# Substitutions in a minibinder against Bacillus subtilis YjhB

Target, the putative ADP-ribose pyrophosphatase YjhB: MIKVQTKWLERAQRIRAIAQAGLAFSKDVYDRERYEELMKLSAEMMADYSEKDIEVITDLWQGEKGYPTPKADVRGAVFRENQILLVREKHDELWSLPGGFCEIGLSPAENVVKEIKEESGYDTEPSRLLAVLDSHKHSHPPQPYHYYKIFIACSMTDGQGETGIETNHAAFFPEDRLPPLSPKRNTPSQLSMLFDFLRHPDKKTIFD

Starting binder, 75 residues: SGWEARLRRMNADELERTAEALINELLGLRKRRYQRKDDIGDTGPAAERALDAHAREHGRLARQLETAIFLLKAR

Folding the sequences together gives this model.
């Protein structure tokens, strides 16, 4: 019973995030109506599984709407033979660490492993939190979002020979021959920081 | 439609797995839209077509998710 309630509570939160996104970018009246129905369904699910009235759930979500927090961005550091895994965006052909904004319902470790798999094909497991950095304190171009960047070391698992073939959009690079980086996602100093962790394994987690 | 008929033939376990898959796919689309909006400095016709195509796909999957949830609640 409690396990089933927790599972559906998490799903309700994720369905709410889906509906919020749809309402933010959809122009189609019919689709917007569907997203409003999904929002209502997610509230009903929260009420059913949390033992709270739907009015309480709705009030809590209205408060969240008026109380923004920084986005959580997760980045994976995967090393092989003193080289770091980077992925290339097709849109601008710039390179970055695999990762992105965290999805509702997944932990930072789960998010980063999933991102690495989706973007590079490599199976990894998280090994260590390396850094949590405030985007505003680093040399990123101005962006509409404030975010915290979470850097997690990840190790390849034994199944790598079956997947994760290097391609023109995912490859390992040495520190002295990094490709053009996406400054919105990662700065050169952040890459240097990650190689410093490789050279000094006892270095303490960095946060600012 | 074909997907609606397919969903109506599913049992509760199949519907739950389908809903979970749709939630995951929709969250992936949401993330790509969010990242694309951050990355695009180009607002030309090609960028607009890509954003519109994204919105249509997201809406298409959202309808399937809504139906799957209604069918689950009925069971």
């Amino acid at each position: 019973m409690i396990k089933v309630q927790t599972k559906w509570l998490e799903r309700a939160q994720r369905i709410r995030a889906i509906a919020q996104a749809g309402l933010a970018f959809s122009k189609d009246v019919y689709d917007r109506e569907r997203y409003e129905e999904l929002m209502k369904l997610s509230a009903e699910m929260m009420a059913d599984y949390s033992e709270k009235d739907i009015e309480v759930i709705t009030d809590l979500w209205q408060g969240e709407k008026g109380y923004p927090t920084p986005k959580a961005d997760v980045r994976g550091a995967v090393f092989r033979e003193n080289q770091i895994l980077l992925v290339r965006e097709k849109h601008d052909e710039l390179w970055s660490l695999p990762g992105g904004f965290c999805e509702i319902g997944l932990s930072p470790a789960e998010n980063v492993v999933k991102e690495i798999k989706e973007e590079s094909g490599y199976d990894t497991e998280p090994s260590r939190l390396l850094a949590v950095l405030d985007s505003h304190k680093h040399s990123h171009p101005p962006q509409p979002y404030h975010y915290y960047k979470i850097f997690i070391a990840c190790s390849m698992t034994d199944g790598q020979g079956e997947t994760g073939i290097e391609t023109n959009h995912a490859a390992f690079f040495p520190e002295d021959r990094l490709p053009p980086l996406s400054p919105k996602r990662n700065t050169p100093s952040q890459l240097s920081m990650l190689f410093d962790f490789l050279r000094h394994p006892d270095k303490k987690t960095i946060f600012d | 439609s074909g997907w609606e008929a397919r969903l109506r033939r599913m049992n509760a376990d199949e519907l739950e797995r389908t809903a979970e898959a749709l939630i995951n796919e929709l969250l992936g689309l949401r993330k790509r839209r969010y990242q694309r909006k951050d990355d695009i400095g180009d607002t030309g016709p090609a960028a607009e077509r890509a954003l519109d195509a994204h919105a249509r796909e997201h809406g298409r999957l959202a309808r399937q998710l809504e139906t799957a949830i209604f069918l689950l609640k009925a069971r």

The binder laid its second and third helices across a mostly helical site. There the target offered a hydrophobic surface (Trp8, Ile15, Ile18, Ala21, Phe25, Tyr35, Leu38 and Leu41) bordered by charged side chains, including its Lys7, Arg11, Arg14, Arg34, Glu37 and Glu115.

Every structure and outcome below was computed, and none was confirmed by experiment. Substituted residues always belong to the binder, and each mutant was compared with the current lead, initially the starting binder.

## Mutant 1

Put simply, isoleucine in place of Ala19 and glutamate in place of Asp39 made the binder stick more tightly in the prediction. Position 19 had no steady target contact before or after. Asp39 had formed a salt bridge with target Arg185 while sitting near target Glu89, and Glu39 did neither. Relief of charge repulsion may have helped, but the contacts offered no clear explanation. This mutant became the current lead.

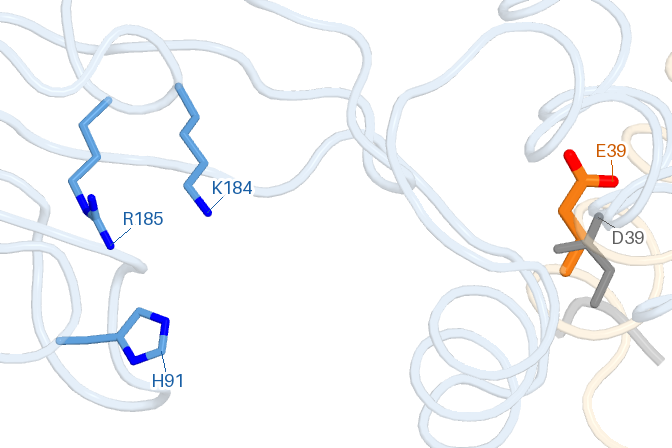
Glutamate (orange) in place of Asp39 (gray), with target His91, Lys184 and Arg185 in blue. In every panel, a dashed line is a polar contact in that particular model; the text counts only contacts that most of the models share.

## Mutant 2

The model suggested that phenylalanine in place of His58 and tyrosine in place of Leu72 left affinity about where it was. His58 had touched target Ile18, Phe25 and Tyr35, hydrogen bonding to the last. Phe58 lost that bond but added target Ala21 and Gly22, possibly an even trade. Tyr72 rested on target Trp8, as leucine had. Neither substitution was kept.

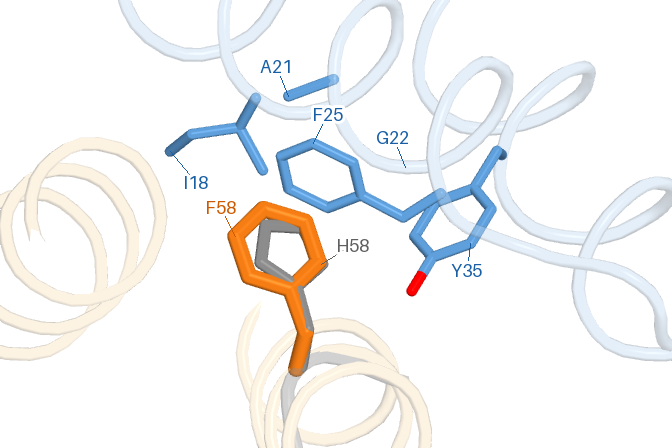
Phenylalanine in place of His58, with target Ile18, Ala21, Gly22, Phe25 and Tyr35.

## Mutant 3

Introducing tryptophan in place of His54, isoleucine in place of Ala55, valine in place of Ala62 and phenylalanine in place of Ile69 left predicted affinity essentially unchanged. The larger side chains reached further: Trp54 to target Ala21, Ile55 to target Lys27, Val62 to target Arg34 and Leu38, and Phe69 to target Met45. However, the binder shifted and its Gly59 lost a backbone hydrogen bond to target Tyr35, perhaps offsetting the extra packing. The current lead stayed.

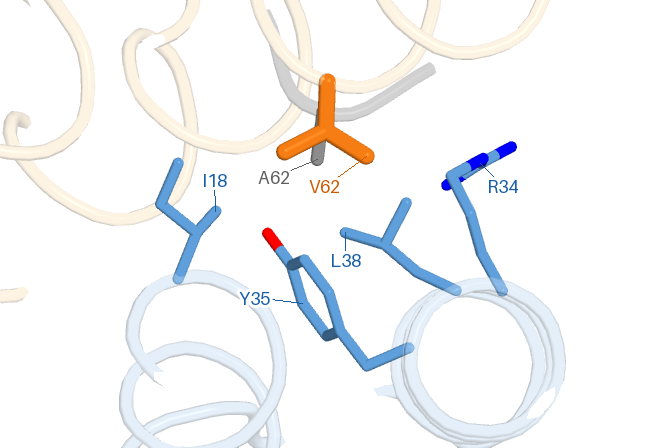
Valine in place of Ala62, with target Ile18, Arg34, Tyr35 and Leu38.

## Mutant 4

Threonine in place of Ile23, with tyrosine in place of Arg30: a probable impairment of predicted binding. Ile23 had nestled among target Arg11, Arg14, Ile15 and Ile18, whereas the smaller, more polar threonine reached only target Arg14 and Ile18. Position 30 moved from target Ala21 to target Phe25 and Phe101. Lost hydrophobic packing at 23 was a plausible cause, though it was not isolated. Both substitutions were dropped.

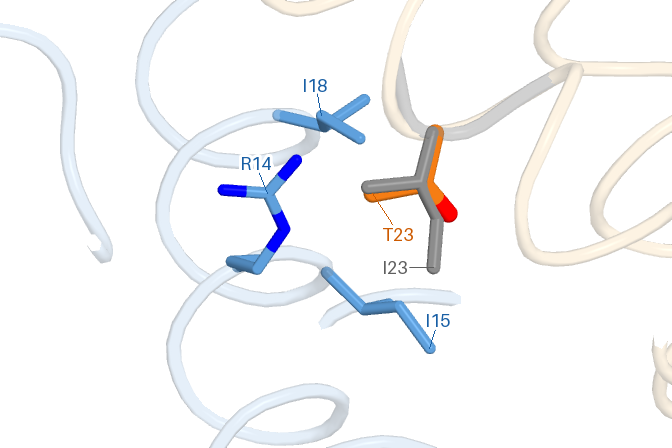
Threonine in place of Ile23, with target Arg14, Ile15 and Ile18 and the old binder overlaid on the new pose.

## Mutant 5

With phenylalanine in place of Arg30 and tyrosine in place of Ala62, the modelled association seemed to deteriorate sharply. Arg30 had lain against target Ala21, and Ala62 against target Tyr35. The mutant could not be placed reliably, so there were no new contacts to interpret. Tyrosine may have been too bulky where alanine and valine had fitted, but either substitution could have been responsible. Neither was kept.

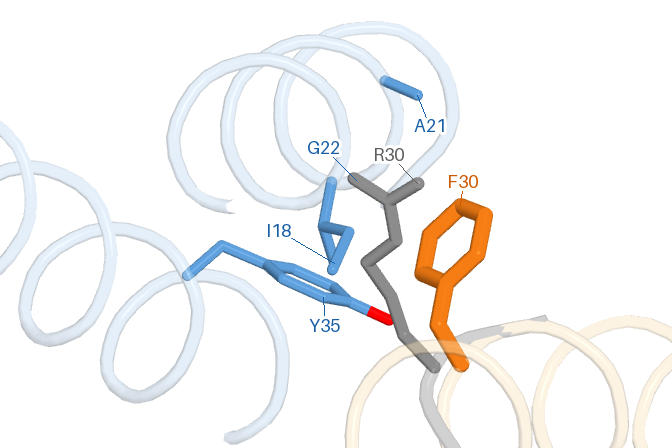
Phenylalanine in place of Arg30, with target Ile18, Ala21, Gly22 and Tyr35 and the old binder overlaid on the new pose.

## Mutant 6

Serine in place of Ile23 and arginine in place of Glu66 were, put simply, predicted to make the binder stick less tightly. Ser23 only grazed target Arg14 and Ile18. Arg66 exchanged a salt bridge with target Arg34 for one with target Glu37. As in mutant 4, a small polar residue at 23 accompanied a setback, which suggested that the position needed hydrophobic bulk. The current lead stayed.

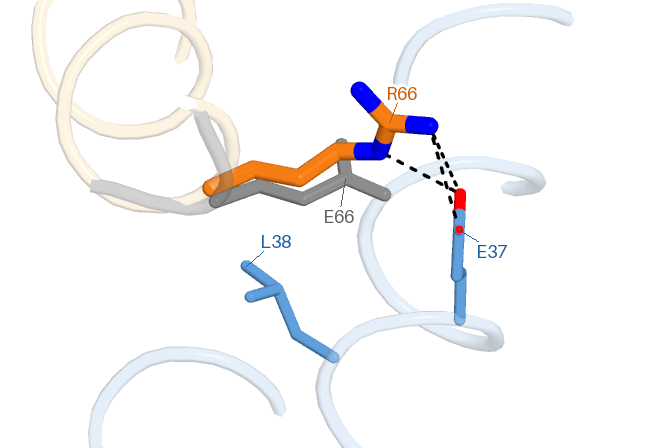
Arginine in place of Glu66, with target Glu37 and Leu38 and the old binder overlaid on the new pose.

## Mutant 7

According to the model, threonine in place of both Asn24 and Arg30 left affinity roughly where it was. Thr24 preserved the hydrogen bond to target Arg14, while Thr30 still touched target Ala21 and added target Tyr67. The threonines apparently covered the same jobs as the residues they replaced. They were not carried forward.

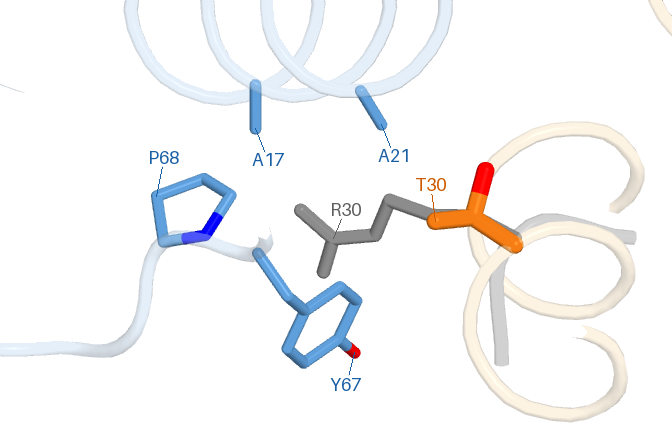
Threonine in place of Arg30, with target Ala17, Ala21, Tyr67 and Pro68.

## Mutant 8

Introducing tryptophan in place of Leu27 and tyrosine in place of Ile69 left computed affinity about the same. Trp27 retained target Arg14 and Ile18 and added target Ala17 and Ile104. Tyr69 settled against target Trp8, Leu41 and Met45, where isoleucine had made only glancing contact. Meanwhile, binder Ile23 lost target Ile18, and binder His54 and Ala55 lost target Phe25, so the rings may simply have redistributed the packing. Neither was kept.

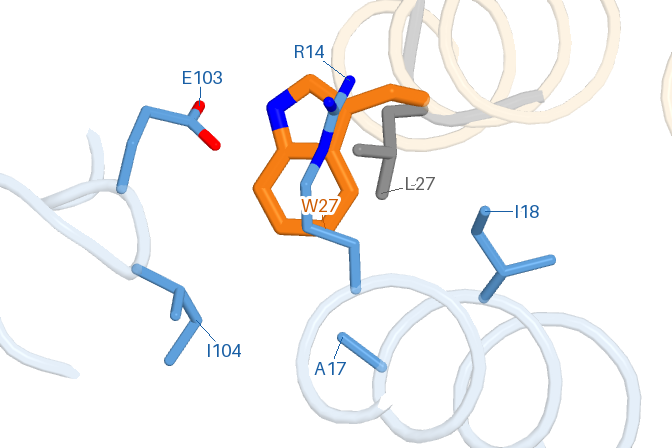
Tryptophan in place of Leu27, with target Arg14, Ala17, Ile18 and Ile104 and the old binder overlaid on the new pose.

## Mutant 9

Threonine in place of Arg30, with proline in place of Arg33: a probable wash for predicted binding. Thr30 again added target Tyr67 to its contact with target Ala21, and Pro33 leaned on target Phe25 as arginine had. Proline usually strains a helix, but no net cost showed here. The current lead stayed.

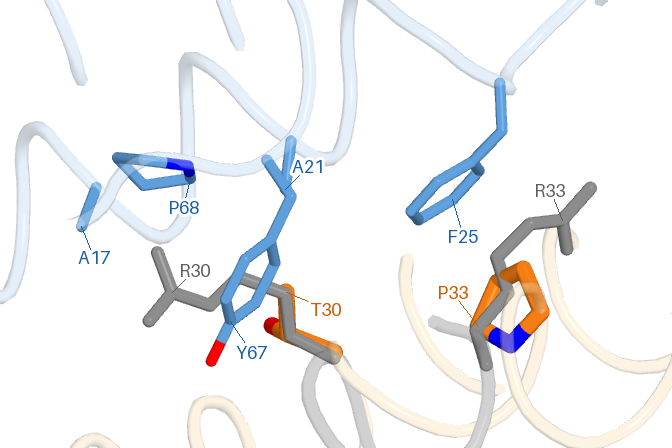
Threonine in place of Arg30 and proline in place of Arg33, with target Ala21, Phe25 and Tyr67.

## Mutant 10

With aspartate in place of Glu16 and arginine in place of Lys31, the predicted association seemed to hold. Asp16 kept the salt bridge to target Arg11 and added one to target Lys7, but left target Trp8. Lys31 had lacked a steady partner, whereas Arg31 paired with target Glu103, Glu115 and Glu118, close to the like charge of target Lys114. Surface salt bridges often barely repay the cost of displacing water, which may have applied here. The pair was not adopted.

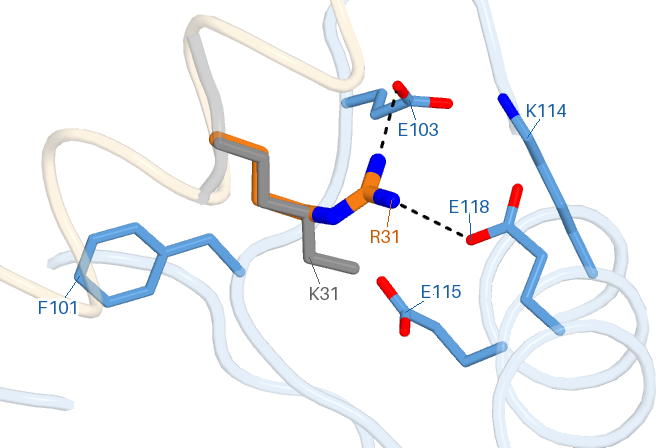
Arginine in place of Lys31, with target Glu103, Lys114, Glu115 and Glu118 and the old binder overlaid on the new pose.

## Mutant 11

In plain terms, aspartate in place of Glu16 and leucine in place of Glu66 made the modelled binder stick more tightly. Asp16 again bridged target Lys7 and Arg11. Glu66 had paired with target Arg34 but sat near the negative target Glu37. Leu66 gave up both the attraction and the repulsion, lying against those two residues and target Leu38.

Since Asp16 had brought no gain alongside Arg31, leucine was the likelier contributor, although neither was tested alone. This mutant became the current lead.

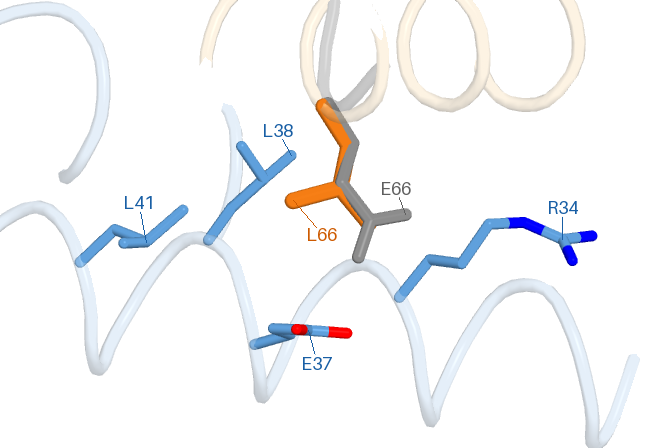
Leucine in place of Glu66, with target Arg34, Glu37, Leu38 and Leu41 and the old binder overlaid on the new pose.

## Mutant 12

The model suggested that threonine in place of Leu27 and alanine in place of Asp38 left affinity lower than before. Thr27 scarcely reached target Arg14 and Ile18, which leucine had covered. Ala38 lost a salt bridge and a backbone hydrogen bond to target Lys184, and binder Lys31 lost its bridge to target Glu115. These losses may have added up in this particular background, but none could be singled out. The current lead stayed.

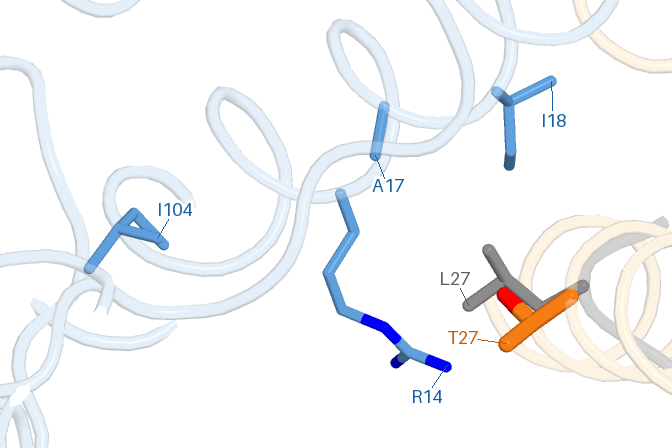
Threonine in place of Leu27, with target Arg14, Ala17, Ile18 and Ile104.

## Mutant 13

Introducing histidine in place of Arg33 and alanine in place of Asp38 left expected affinity about unchanged. Position 33 lost its hold on target Phe25, and position 38 exchanged target Lys184 for target His91. The salt bridge to target Lys184 therefore looked dispensable, although new contacts from binder Arg30 to target Phe101 and Glu103 may have compensated. This mutant was not adopted.

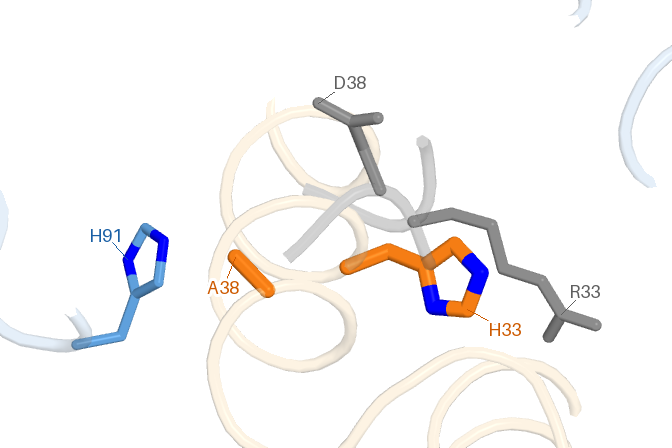
Alanine in place of Asp38 and histidine in place of Arg33, with target His91 and the old binder overlaid on the new pose.

## Mutant 14

Phenylalanine in place of Ala55, with tryptophan in place of His58: a probable impairment of modelled binding. Phe55 spread beyond target Phe25 onto target Ala21 and Gly22. Trp58 hydrogen bonded to the backbone of target Ile18 instead of to target Tyr35. Binder Leu27 lost target Ile18, and binder Arg30 lost target Ala17 and Ala21, as though the two big rings had crowded out the neighbouring helix. Both were dropped.

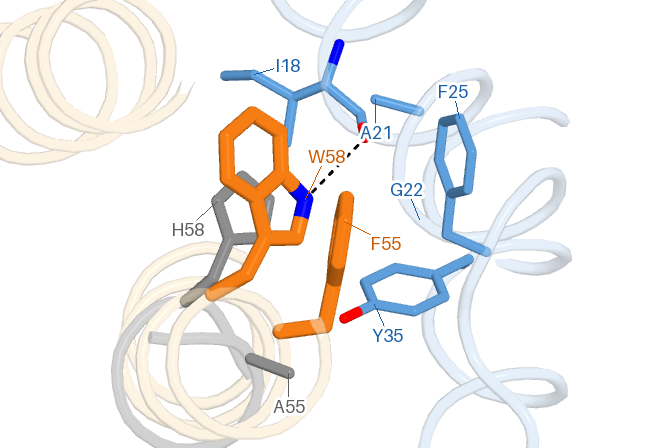
Tryptophan in place of His58 and phenylalanine in place of Ala55, with target Ile18, Ala21, Gly22, Phe25 and Tyr35.

## Mutant 15

With leucine in place of Arg33 and glutamate in place of His58, the computed association seemed to deteriorate severely. Leu33 maintained contact with target Phe25. Glu58 stayed against target Tyr35 but lost target Ile18 and Phe25. Because position 33 had tolerated other changes, the likelier problem was trading a ring at 58 for a negative charge in hydrophobic surroundings. Neither substitution was kept.

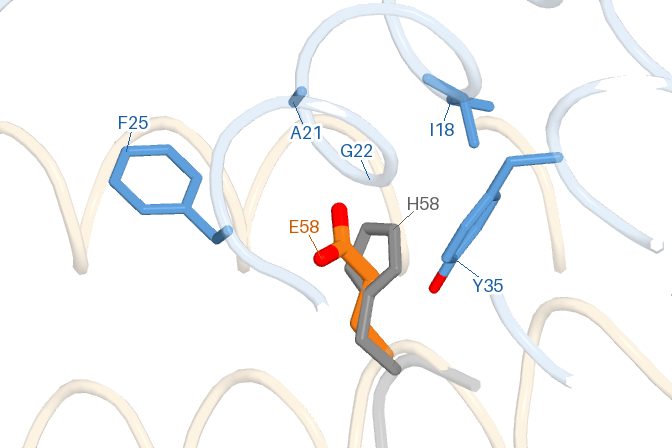
Glutamate in place of His58, with target Ile18, Ala21, Gly22, Phe25 and Tyr35.

## Mutant 16

This mutant carried histidine in place of Arg33, alanine in place of Asp38, asparagine in place of Leu51 and phenylalanine in place of His54. Put simply, it was predicted to stick slightly more tightly. His33 and Phe54 stayed on target Phe25, now joined by binder Asn51 and Tyr34, while binder Ala55 and His58 lost that contact. Phe54 also reached target Ala21, and Ala38 moved from target Lys184 to target Tyr145.

The first two substitutions had been neutral in mutant 13, so the pair at 51 and 54 probably tipped the balance. All four entered the current lead.

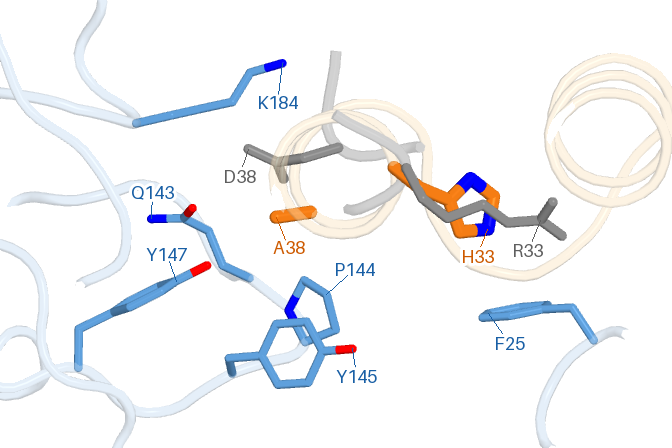
Alanine in place of Asp38 and histidine in place of Arg33, with target Phe25, Pro144, Tyr145 and Lys184.

## Mutant 17

The model suggested that threonine in place of Leu27 and leucine in place of Phe70 left affinity slightly higher than before. Position 27 traded target Arg14 and Ile18 for target Glu103. Phe70 had rested on target Glu37, whereas Leu70 only brushed target Leu41. These contacts did not explain the gain. Thr27 had also featured in the setback of mutant 12, so the accompanying residues apparently mattered. This mutant became the current lead.

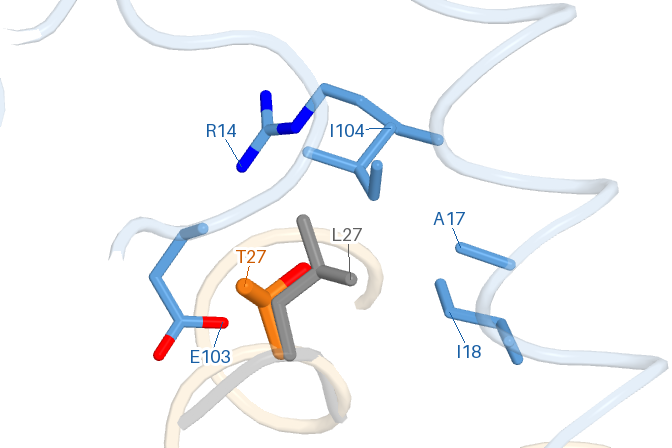
Threonine in place of Leu27, with target Arg14, Ile18 and Glu103.

## Mutant 18

Introducing arginine in place of both Lys31 and Lys37, glutamate in place of Gln35 and proline in place of Arg63 left predicted affinity much the same. Arg31 added a salt bridge to target Glu103, and Glu35 made fuller contact with target Phe101. Arg37 stayed on target Phe25, while Pro63 still touched target Arg34, now without a like charge. Largely unchanged partners were consistent with the flat result. None of the four was kept.

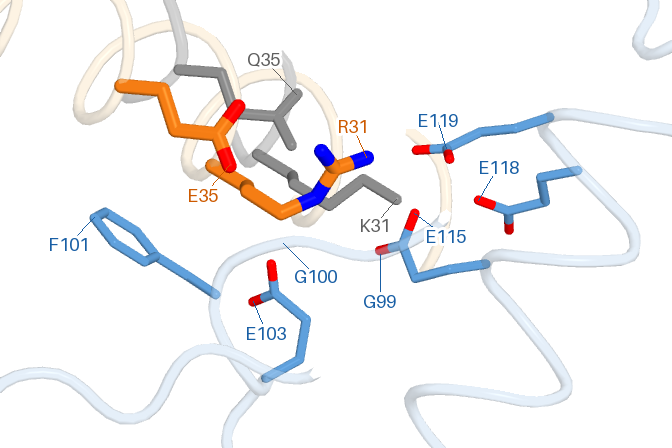
Arginine in place of Lys31 and glutamate in place of Gln35, with target Phe101, Glu103 and Glu115.

## The resulting design

Mutant 17 was the best overall, combining the substitutions of mutants 1, 11, 16 and 17. Its predicted binding was far better than the starting binder's, and its interface was modelled with moderate confidence.

Final sequence: SGWEARLRRMNADELDRTIEALINELTGLRKRHYQRKAEIGDTGPAAERANDAFAREHGRLARQLLTAILLLKAR

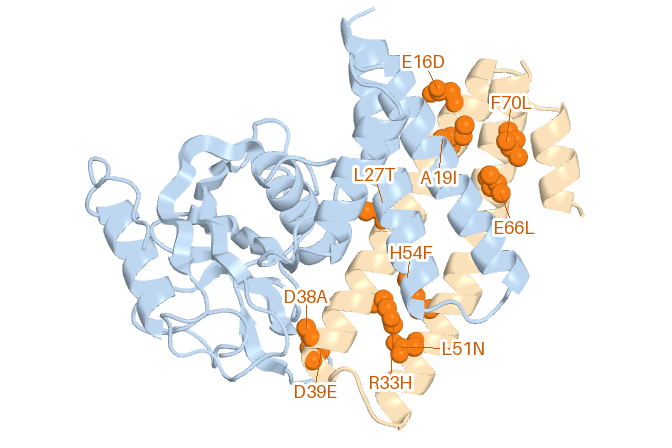
The whole final complex, with the target pale blue, the binder pale orange and side chains that differ from the start as orange spheres.

## What this target wants from a binder

The predictions favored a hydrophobic centre with side chains of moderate size. Binder Ile23 covered target Ile15 and Ile18, and a single ring at binder position 58, histidine or phenylalanine, fitted against target Ile18 and Tyr35. Small binder residues, Gly59 and Ala62, also lay against that tyrosine. The better designs placed an uncharged Leu66 beside target Arg34, Glu37 and Leu38, and gathered binder His33, Tyr34, Asn51 and Phe54 around target Phe25.

At the rim, the favored design matched charges. Binder Asp16 and Glu20 faced the target's Lys7, Arg11 and Arg14 patch, while binder Lys31 and Lys73 paired with target Glu115 and Glu44, respectively. Further salt bridges from binder position 31 brought no evident benefit, nor did larger rings at 27 or 69.

The predictions argued against small polar residues at binder position 23, a negative charge at 58, and bulky aromatic pairs at 55 and 58 or at 30 and 62. Every mutant carried several substitutions, so preferences at individual positions remain inferences.